Target, 5-carboxymethyl-2-hydroxymuconate isomerase from Brevundimonas: MPQITLEHSPHFDGTDWRALALEIHQLCVDVVGATTQACKTRIVRCDDLIIADGDPAQAMVHCDLRILTGRTQEQKTALGEAVQAALLAGVKPYDGPAQISVEIGALDKDNYRKVTLGG

Starting nanobody (VHH): EVQLLESGGGEVQPGGSLRLSCAASGFIVSKTLMSWYRQAPGKQREWVSTIIRAGLKRYAESVKGRFTISRDNAKNTLYLQMSSLRAEDTAVYYCAAVVEIGGFNDLLLYWGQGTLVTVKP

Here is the predicted structure of the unmutated complex.
């Protein structure tokens, strides 16, 4: 049940975020055995973003990707590297300073609940 | 101290093959996220392929089935084997590495100088 948030500065507005999100969904399937139906991505454009010393040329993308507990550290490390590679490959090119980060976190399977409607 | 040196570019006929090399120093290729990018004249840089530390390989749709990324740990070198080359593959090809520069997964992206591949019309 991957829950994915992609936060980005305005410098990356020209990125095909839908295509990138679908690619990240496929990585969850390929690397940690998720199902496509379980993947959900929200894209958050950060209008008011302060990085380091506040120079507005500083850009960022951050991916918070949470998956159900039970995967090995090796699987989570591989997923984090694969997602970072996808972000580097897929975001709109930017010549200024940028930081691209990924964190793989956990959904506690005993406390996670989902119901499907209309399907 | 980190250096990436591409080689193996050149002119080739459509349908031909080339192997690009990226000799690395200052870090260990097998422990590093490595990528190939390319830039055709007048176009933005385009991602071609990536290999991550664990060995997972990914390719842009435009090159799937024709290009293969690999690495040789003994030579500390990244490769791109290109086959079935087409006119649209003409570009300068760049090696890129995401190298750890400090603790706590503090990483920096390094680029090579590039090697030109020309596929004749």
């Amino acid at each position: 049940m991957p829950q994915i948030t992609l936060e980005h500065s305005p410098h990356f507005d020209g990125t095909d975020w839908r295509a990138l999100a679908l690619e990240i969904h496929q990585l969850c399937v390929d690397v940690v055995g998720a199902t496509t139906q379980a993947c959900k991505t929200r894209i958050v454009r950060c209008d008011d973003l302060i990085i380091a010393d506040g120079d507005p040329a500083q850009a960022m993308v951050h991916c918070d990707l949470r998956i159900l507990t039970g995967r090995t550290q090796e699987q989570k490390t591989a997923l984090g590297e694969a997602v970072q590679a996808a972000l580097l490959a897929g975001v709109k090119p930017y010549d200024g300073p940028a930081q691209i980060s990924v964190e793989i976190g956990a959904l506690d399977k005993d406390n996670y609940r989902k119901v499907t409607l209309g399907g | 101290e980190v250096q990436l040196l591409e080689s193996g570019g050149g002119e080739v006929q459509p349908g031909g093959s080339l192997r690009l090399s990226c000799a690395a120093s200052g870090f260990i290729v097998s422990k590093t996220l490595m990528s190939w990018y390319r830039q055709a004249p007048g176009k933005q840089r385009e991602w071609v392929s990536t290999i991550i530390r664990a060995g997972l390989k990914r390719y842009a749709e435009s090159v799937k089935g024709r290009f293969t990324i690999s690495r040789d740990n003994a030579k500390n070198t990244l490769y791109l084997q290109m086959s079935s080359l087409r006119a649209e593959d003409t570009a300068v090809y760049y090696c890129a590495a995401v190298v750890e520069i400090g603790g706590f997964n503090d990483l920096l992206l390094y680029w090579g100088q590039g090697t030109l591949v020309t596929v004749k019309p």

The site was mostly helical, centred on target residues A78 to A89, with E23 and L27 on another helix and P93 in a loop. Alanines made up much of this surface, alongside E81, Q84 and L88. The starting binder met it with L33 in CDR1, with T50, I52, R53 and R58 in CDR2, and with framework residues Y37, Q44 and W47. Numbering is sequential along each chain, not an antibody scheme.

All structures and outcomes came from computation, and none was measured experimentally. Each mutant was built on and compared with the reference, the best design up to that point.

## Mutant 1: R53K

Binder R53 lay against target E81 and hydrogen-bonded to it through the backbone. With lysine there, predicted affinity was essentially unchanged, and the starting design remained the reference. K53 kept both interactions, as might be expected of another long, positive side chain.

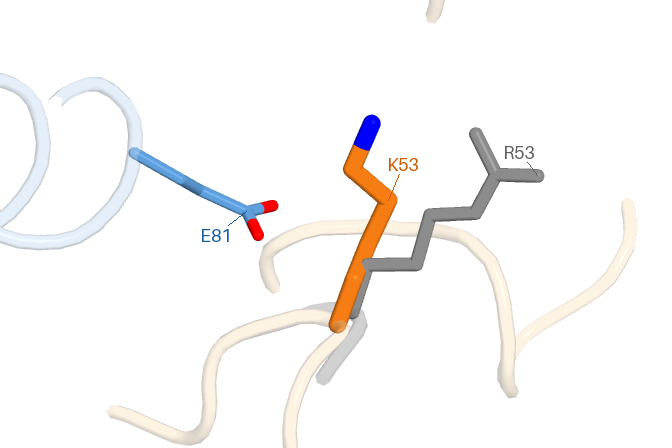
R53K beside target E81, with the old side chain in gray, the new one in orange and target residues in blue. The close-ups each come from a single predicted structure, whose polar contacts are dashed; the text follows the consensus of the predictions, so the two can differ.

## Mutant 2: R53M

Methionine removed the charge from the same binder position, next to target E81. The mutation was predicted to be tolerated but was not kept. M53 held the backbone hydrogen bond without the packing, suggesting that the side chain mattered little. Elsewhere, binder R58 gained a salt bridge to target D30 and stopped packing against target E23, while binder Q44 lost target P93.

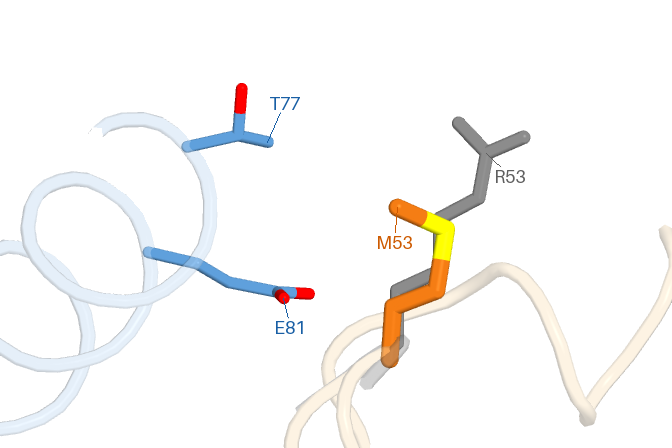
R53M with target T77 and E81.

## Mutant 3: R53K/R58E

Lysine at binder position 53, beside target E81, was paired with a charge reversal at R58, which had rested against target E23 in a salt bridge. Predicted affinity decreased, and the pair was dropped. E58 put a negative charge near E23, K53 kept only its backbone bond, and binder Q44 lost target P93. Since R53K alone had been neutral, exchanging attraction for repulsion at position 58 was the likely cause.

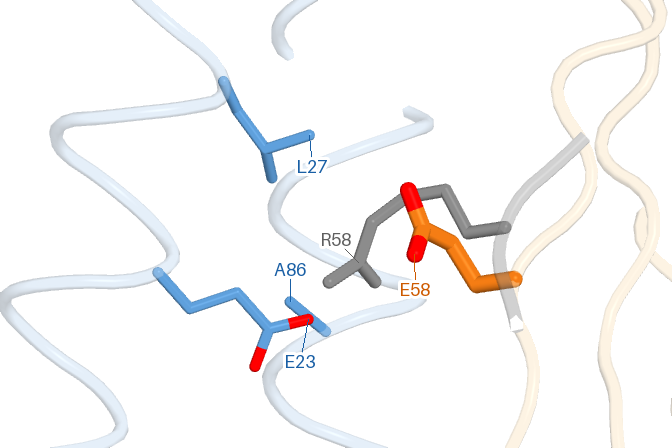
R58E with target E23, L27 and A86.

## Mutant 4: V98D

V98, in the binder's CDR3, only grazed target Q84 and L88. The modelled interaction got weaker with aspartate, so valine stayed. D98 retained a marginal contact with L88, and binder R58 lost its packing against target E23. A carboxylate may have been costly beside a leucine, where it could lose water without gaining a partner.

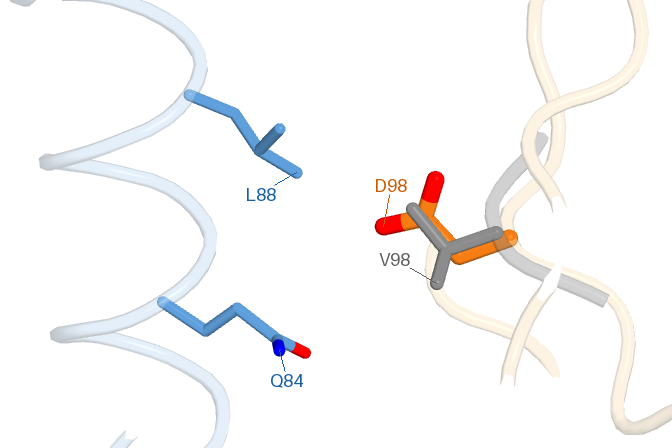
V98D with target Q84 and L88.

## Mutant 5: E100S

Serine replaced binder E100, a CDR3 residue with no lasting target contact. Predicted affinity stayed about level, and the reference stood. S100 did not engage the target either, so the charge here appeared unimportant.

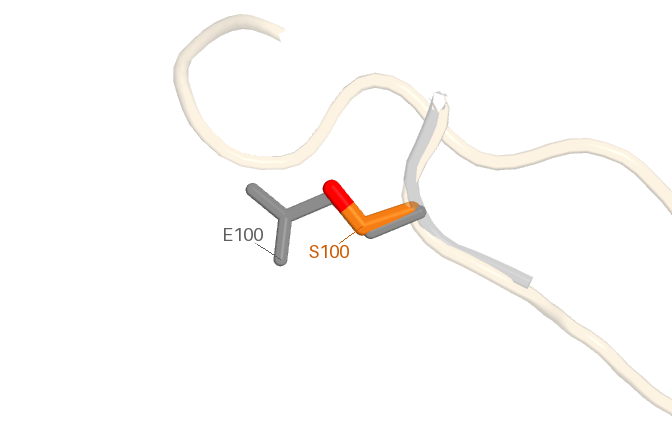
E100S, with no target residue near enough to draw.

## Mutant 6: V98A/L107T

Two binder CDR3 side chains were shortened: V98, which brushed target Q84 and L88, and L107, which brushed Q84. This mutant was expected to be a stronger binder and became the reference. Neither new residue made steady contact, but binder L109 now lay against target L88. Packing was lost between binder Q44 and target P93, and between binder R58 and target E23. The smaller residues may have let L109 approach, though neither mutation was tested alone.

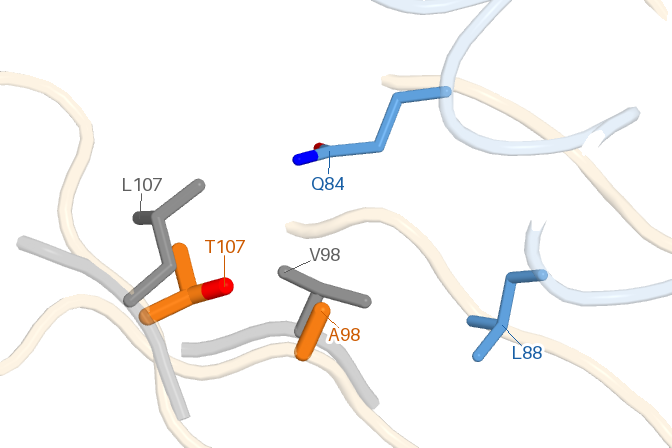
V98A/L107T with target Q84 and L88.

## Mutant 7: R53N

Binder R53, still packed against and backbone-bonded to target E81, became asparagine. The modelled interaction was about as strong as before, and arginine was retained. N53 preserved just the hydrogen bond, again pointing to the main chain as the useful part of this position.

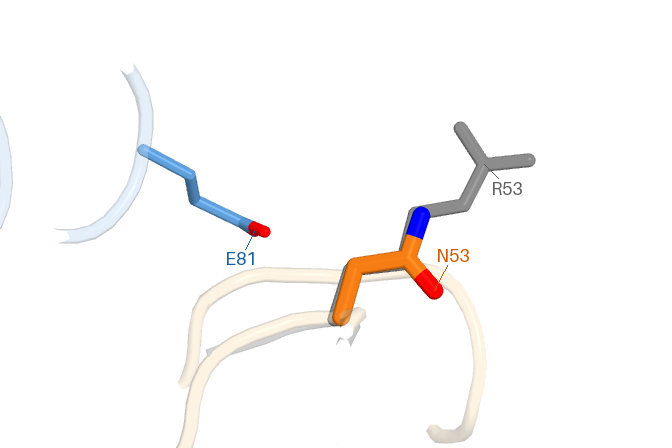
R53N with target E81.

## Mutant 8: I52N/R53Y

Two neighbours in the binder's CDR2 changed together: I52, which sat against target E81 and A82, and R53, which contacted E81. Predicted affinity was far lower, and both mutations were discarded. The binder could not be placed reliably, so no new contacts could be described. Losing the hydrophobic I52 was a plausible cause, given the earlier tolerance at position 53, but the tyrosine could also have contributed.

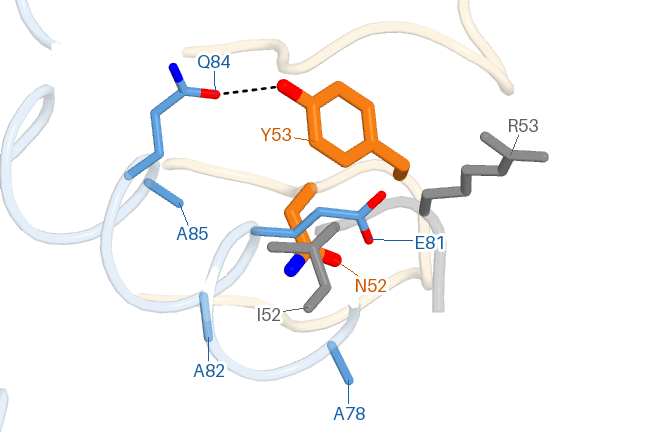
I52N/R53Y with target A78, E81, A82, Q84 and A85.

## Mutant 9: K57I

Binder K57, in CDR2, had no persistent contact with the target. Isoleucine increased predicted affinity and joined V98A/L107T in the reference. I57 made no steady contact either, although binder Y37 recovered a hydrogen bond to the backbone of target L88, seen earlier in the starting design. The effect may have been indirect, as contacts at position 57 did not explain it.

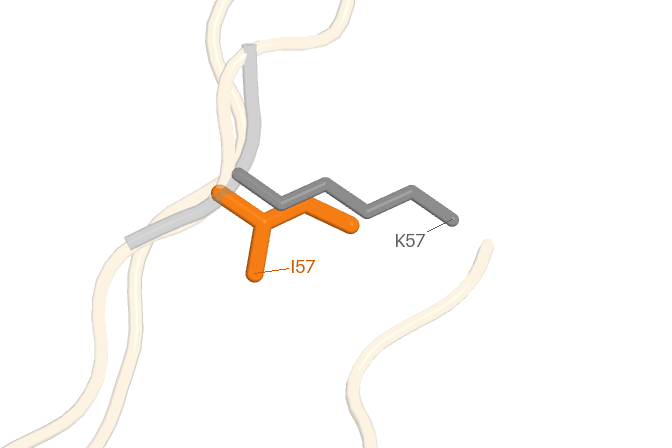
K57I, with no target residue within drawing range.

## Mutant 10: F104Y

This mutation added a hydroxyl to binder F104, a CDR3 residue that did not steadily touch the target. It made no appreciable difference to predicted affinity and was left out. Y104 likewise found no partner on the target.

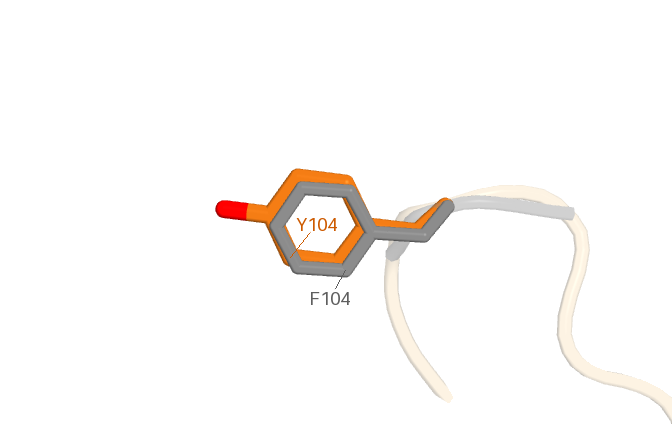
F104Y, with no target residue close enough to show.

## Mutant 11: I52T

Binder I52, against target E81 and A82, was exchanged for threonine, similarly branched but smaller and more polar. The mutation was predicted to be damaging and was not adopted. T52 touched E81 but no longer A82. Binder A54 gained a backbone hydrogen bond to target E81 and binder L56 reached target A82, but these apparently did not make up for the lost hydrophobic bulk.

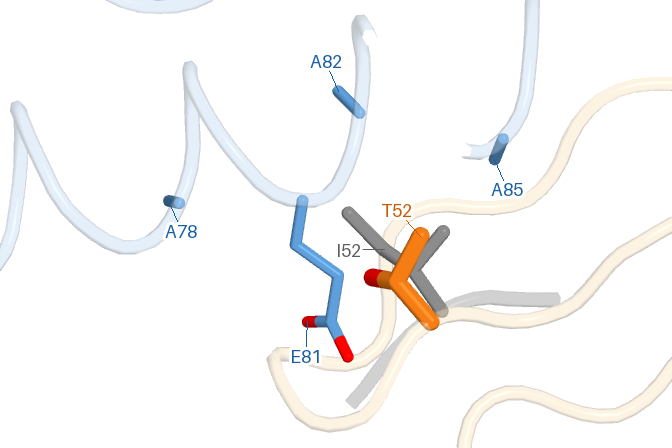
I52T with target A78, E81, A82 and A85.

## Mutant 12: I52Y

Tyrosine put an aromatic ring where binder I52 had met target E81 and A82. The modelled interaction got much weaker, leaving the reference unchanged. No dependable binding arrangement emerged. The ring was probably too large for a position so close to the helix.

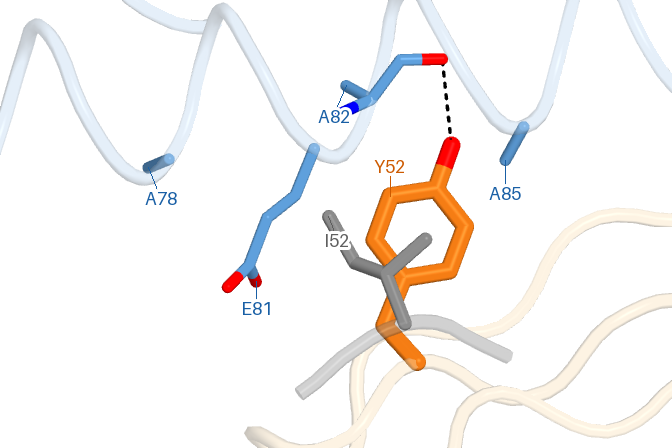
I52Y with target A78, E81, A82 and A85.

## Mutant 13: I52L

Leucine kept the size and hydrophobicity of binder I52, at target E81 and A82, but moved its branch point. Predicted affinity was lower, so isoleucine remained. L52 touched both residues, and binder R58 regained packing against target E23, so the contacts did not account for the decline. Together with threonine and tyrosine, the result suggested that this position needed isoleucine's shape as well as its size.

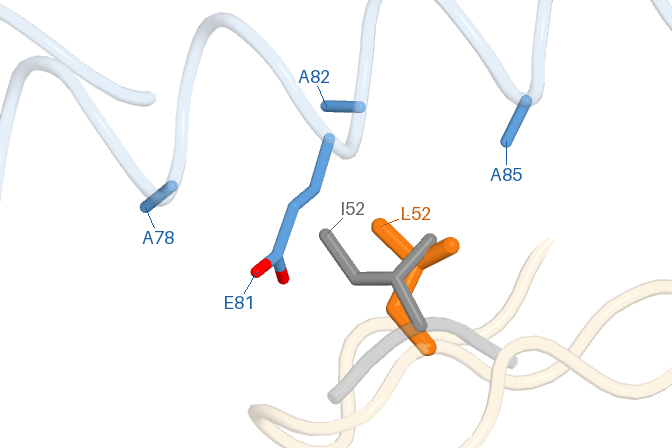
I52L with target A78, E81, A82 and A85.

## Mutant 14: L33W

In the reference, binder L33 in CDR1 packed only against target A85. With tryptophan, predicted affinity was much higher, and the mutation was carried forward. W33 spread across target E81, Q84, A85 and L88 and hydrogen-bonded to Q84. Binder Y37 now packed against target L88 and A89, its hydrogen bond moving from the backbone of L88 to that of A89, while binder R58 lost contact with target A86. The small A85 probably left room for a broad ring to lie along the helix, with the indole NH available as a donor.

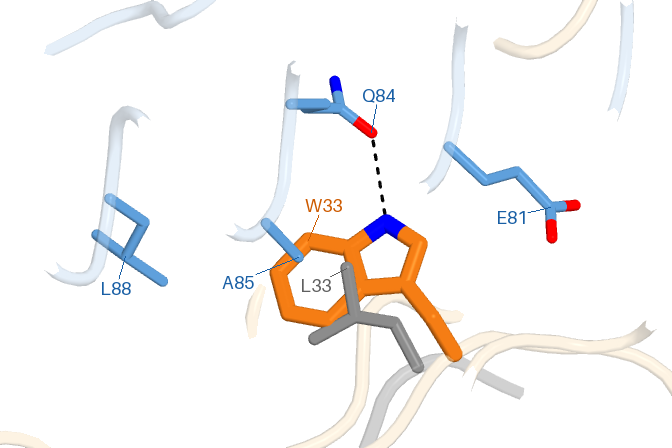
L33W with target E81, Q84, A85 and L88.

## Mutant 15: I52Y/A54L

Larger side chains replaced binder I52, now against target A78, E81 and A82, and binder A54, which skimmed A78 and E81. The mutant was expected to be a much weaker binder and was set aside. Y52 lay against target A82 and A85, and L54 against A78. However, binder W33 lost its packing with target Q84, and binder R53 its backbone bond to target E81. Added bulk probably displaced these neighbours, consistent with I52Y alone; the effect of A54L itself remained unknown.

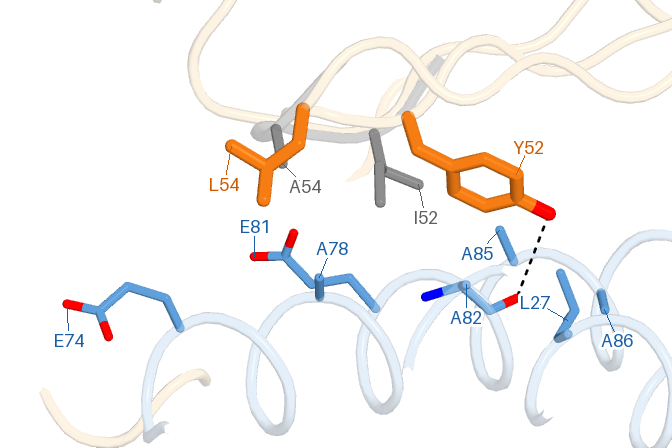
I52Y/A54L with nearby target residues, including A78, E81, A82 and A85.

## Mutant 16: W33M/I57P

Methionine replaced binder W33, which spanned target E81, Q84, A85 and L88, and proline replaced I57, which had no steady contact. Predicted affinity decreased sharply, and the reference held. M33 reached only E81 and A85. Binder Y37 lost its packing with target L88 and A89 and its hydrogen bond to A89, although binder R58 regained target A86. Removing the ring likely undid the earlier gain, but proline may also have distorted CDR2.

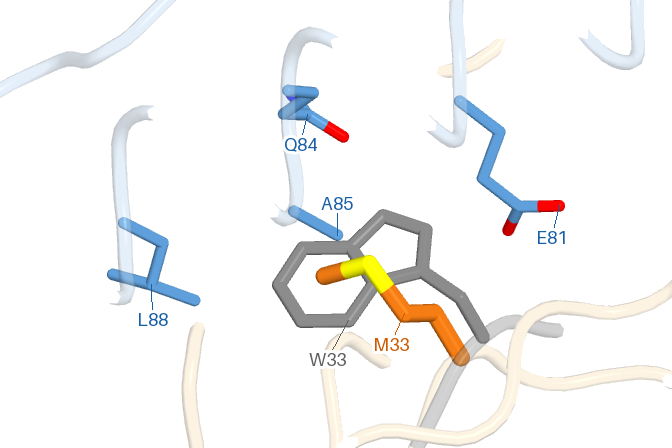
W33M with target E81, Q84, A85 and L88.

## The resulting design

The best design was mutant 14, carrying L33W/K57I/V98A/L107T. Its predicted affinity was far higher than that of the starting nanobody, and its interface was modelled with confidence.

Final sequence: EVQLLESGGGEVQPGGSLRLSCAASGFIVSKTWMSWYRQAPGKQREWVSTIIRAGLIRYAESVKGRFTISRDNAKNTLYLQMSSLRAEDTAVYYCAAAVEIGGFNDTLLYWGQGTLVTVKP

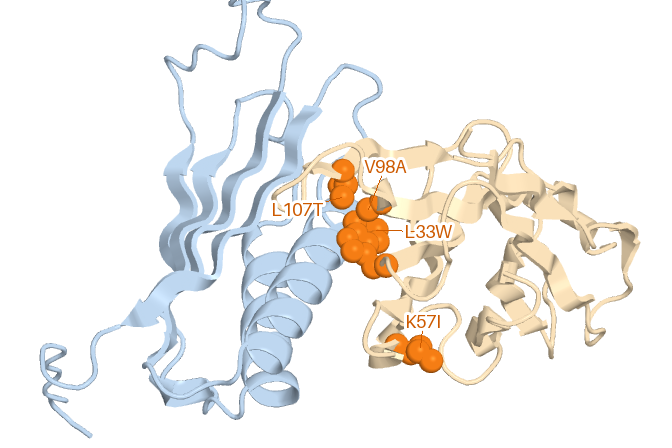
The whole final complex, with the target in pale blue, the binder in pale orange and side chains that differ from the start as orange spheres.

## What the target wanted

The predictions favored close hydrophobic coverage of the target's alanine-rich helix. Binder position 33 did best with tryptophan, spanning target E81 to L88, and position 52 with isoleucine, against target A78, E81 and A82. Binder Y37, W47 and L109 covered target L88 and A89, and binder Q44 met target P93, though none of these was varied. Isoleucine at binder position 57 and the smaller A98/T107 pair were also favored, apparently indirectly.

A positive residue at binder position 58 appeared to suit target E23. Binder R53 formed a salt bridge with target E81 in the final model, but lysine, methionine and asparagine had been tolerated earlier, each keeping the backbone hydrogen bond. The predictions argued against acidic residues at binder positions 58 and 98, smaller aliphatic side chains at 33, and every replacement tried for I52, especially a bulky aromatic.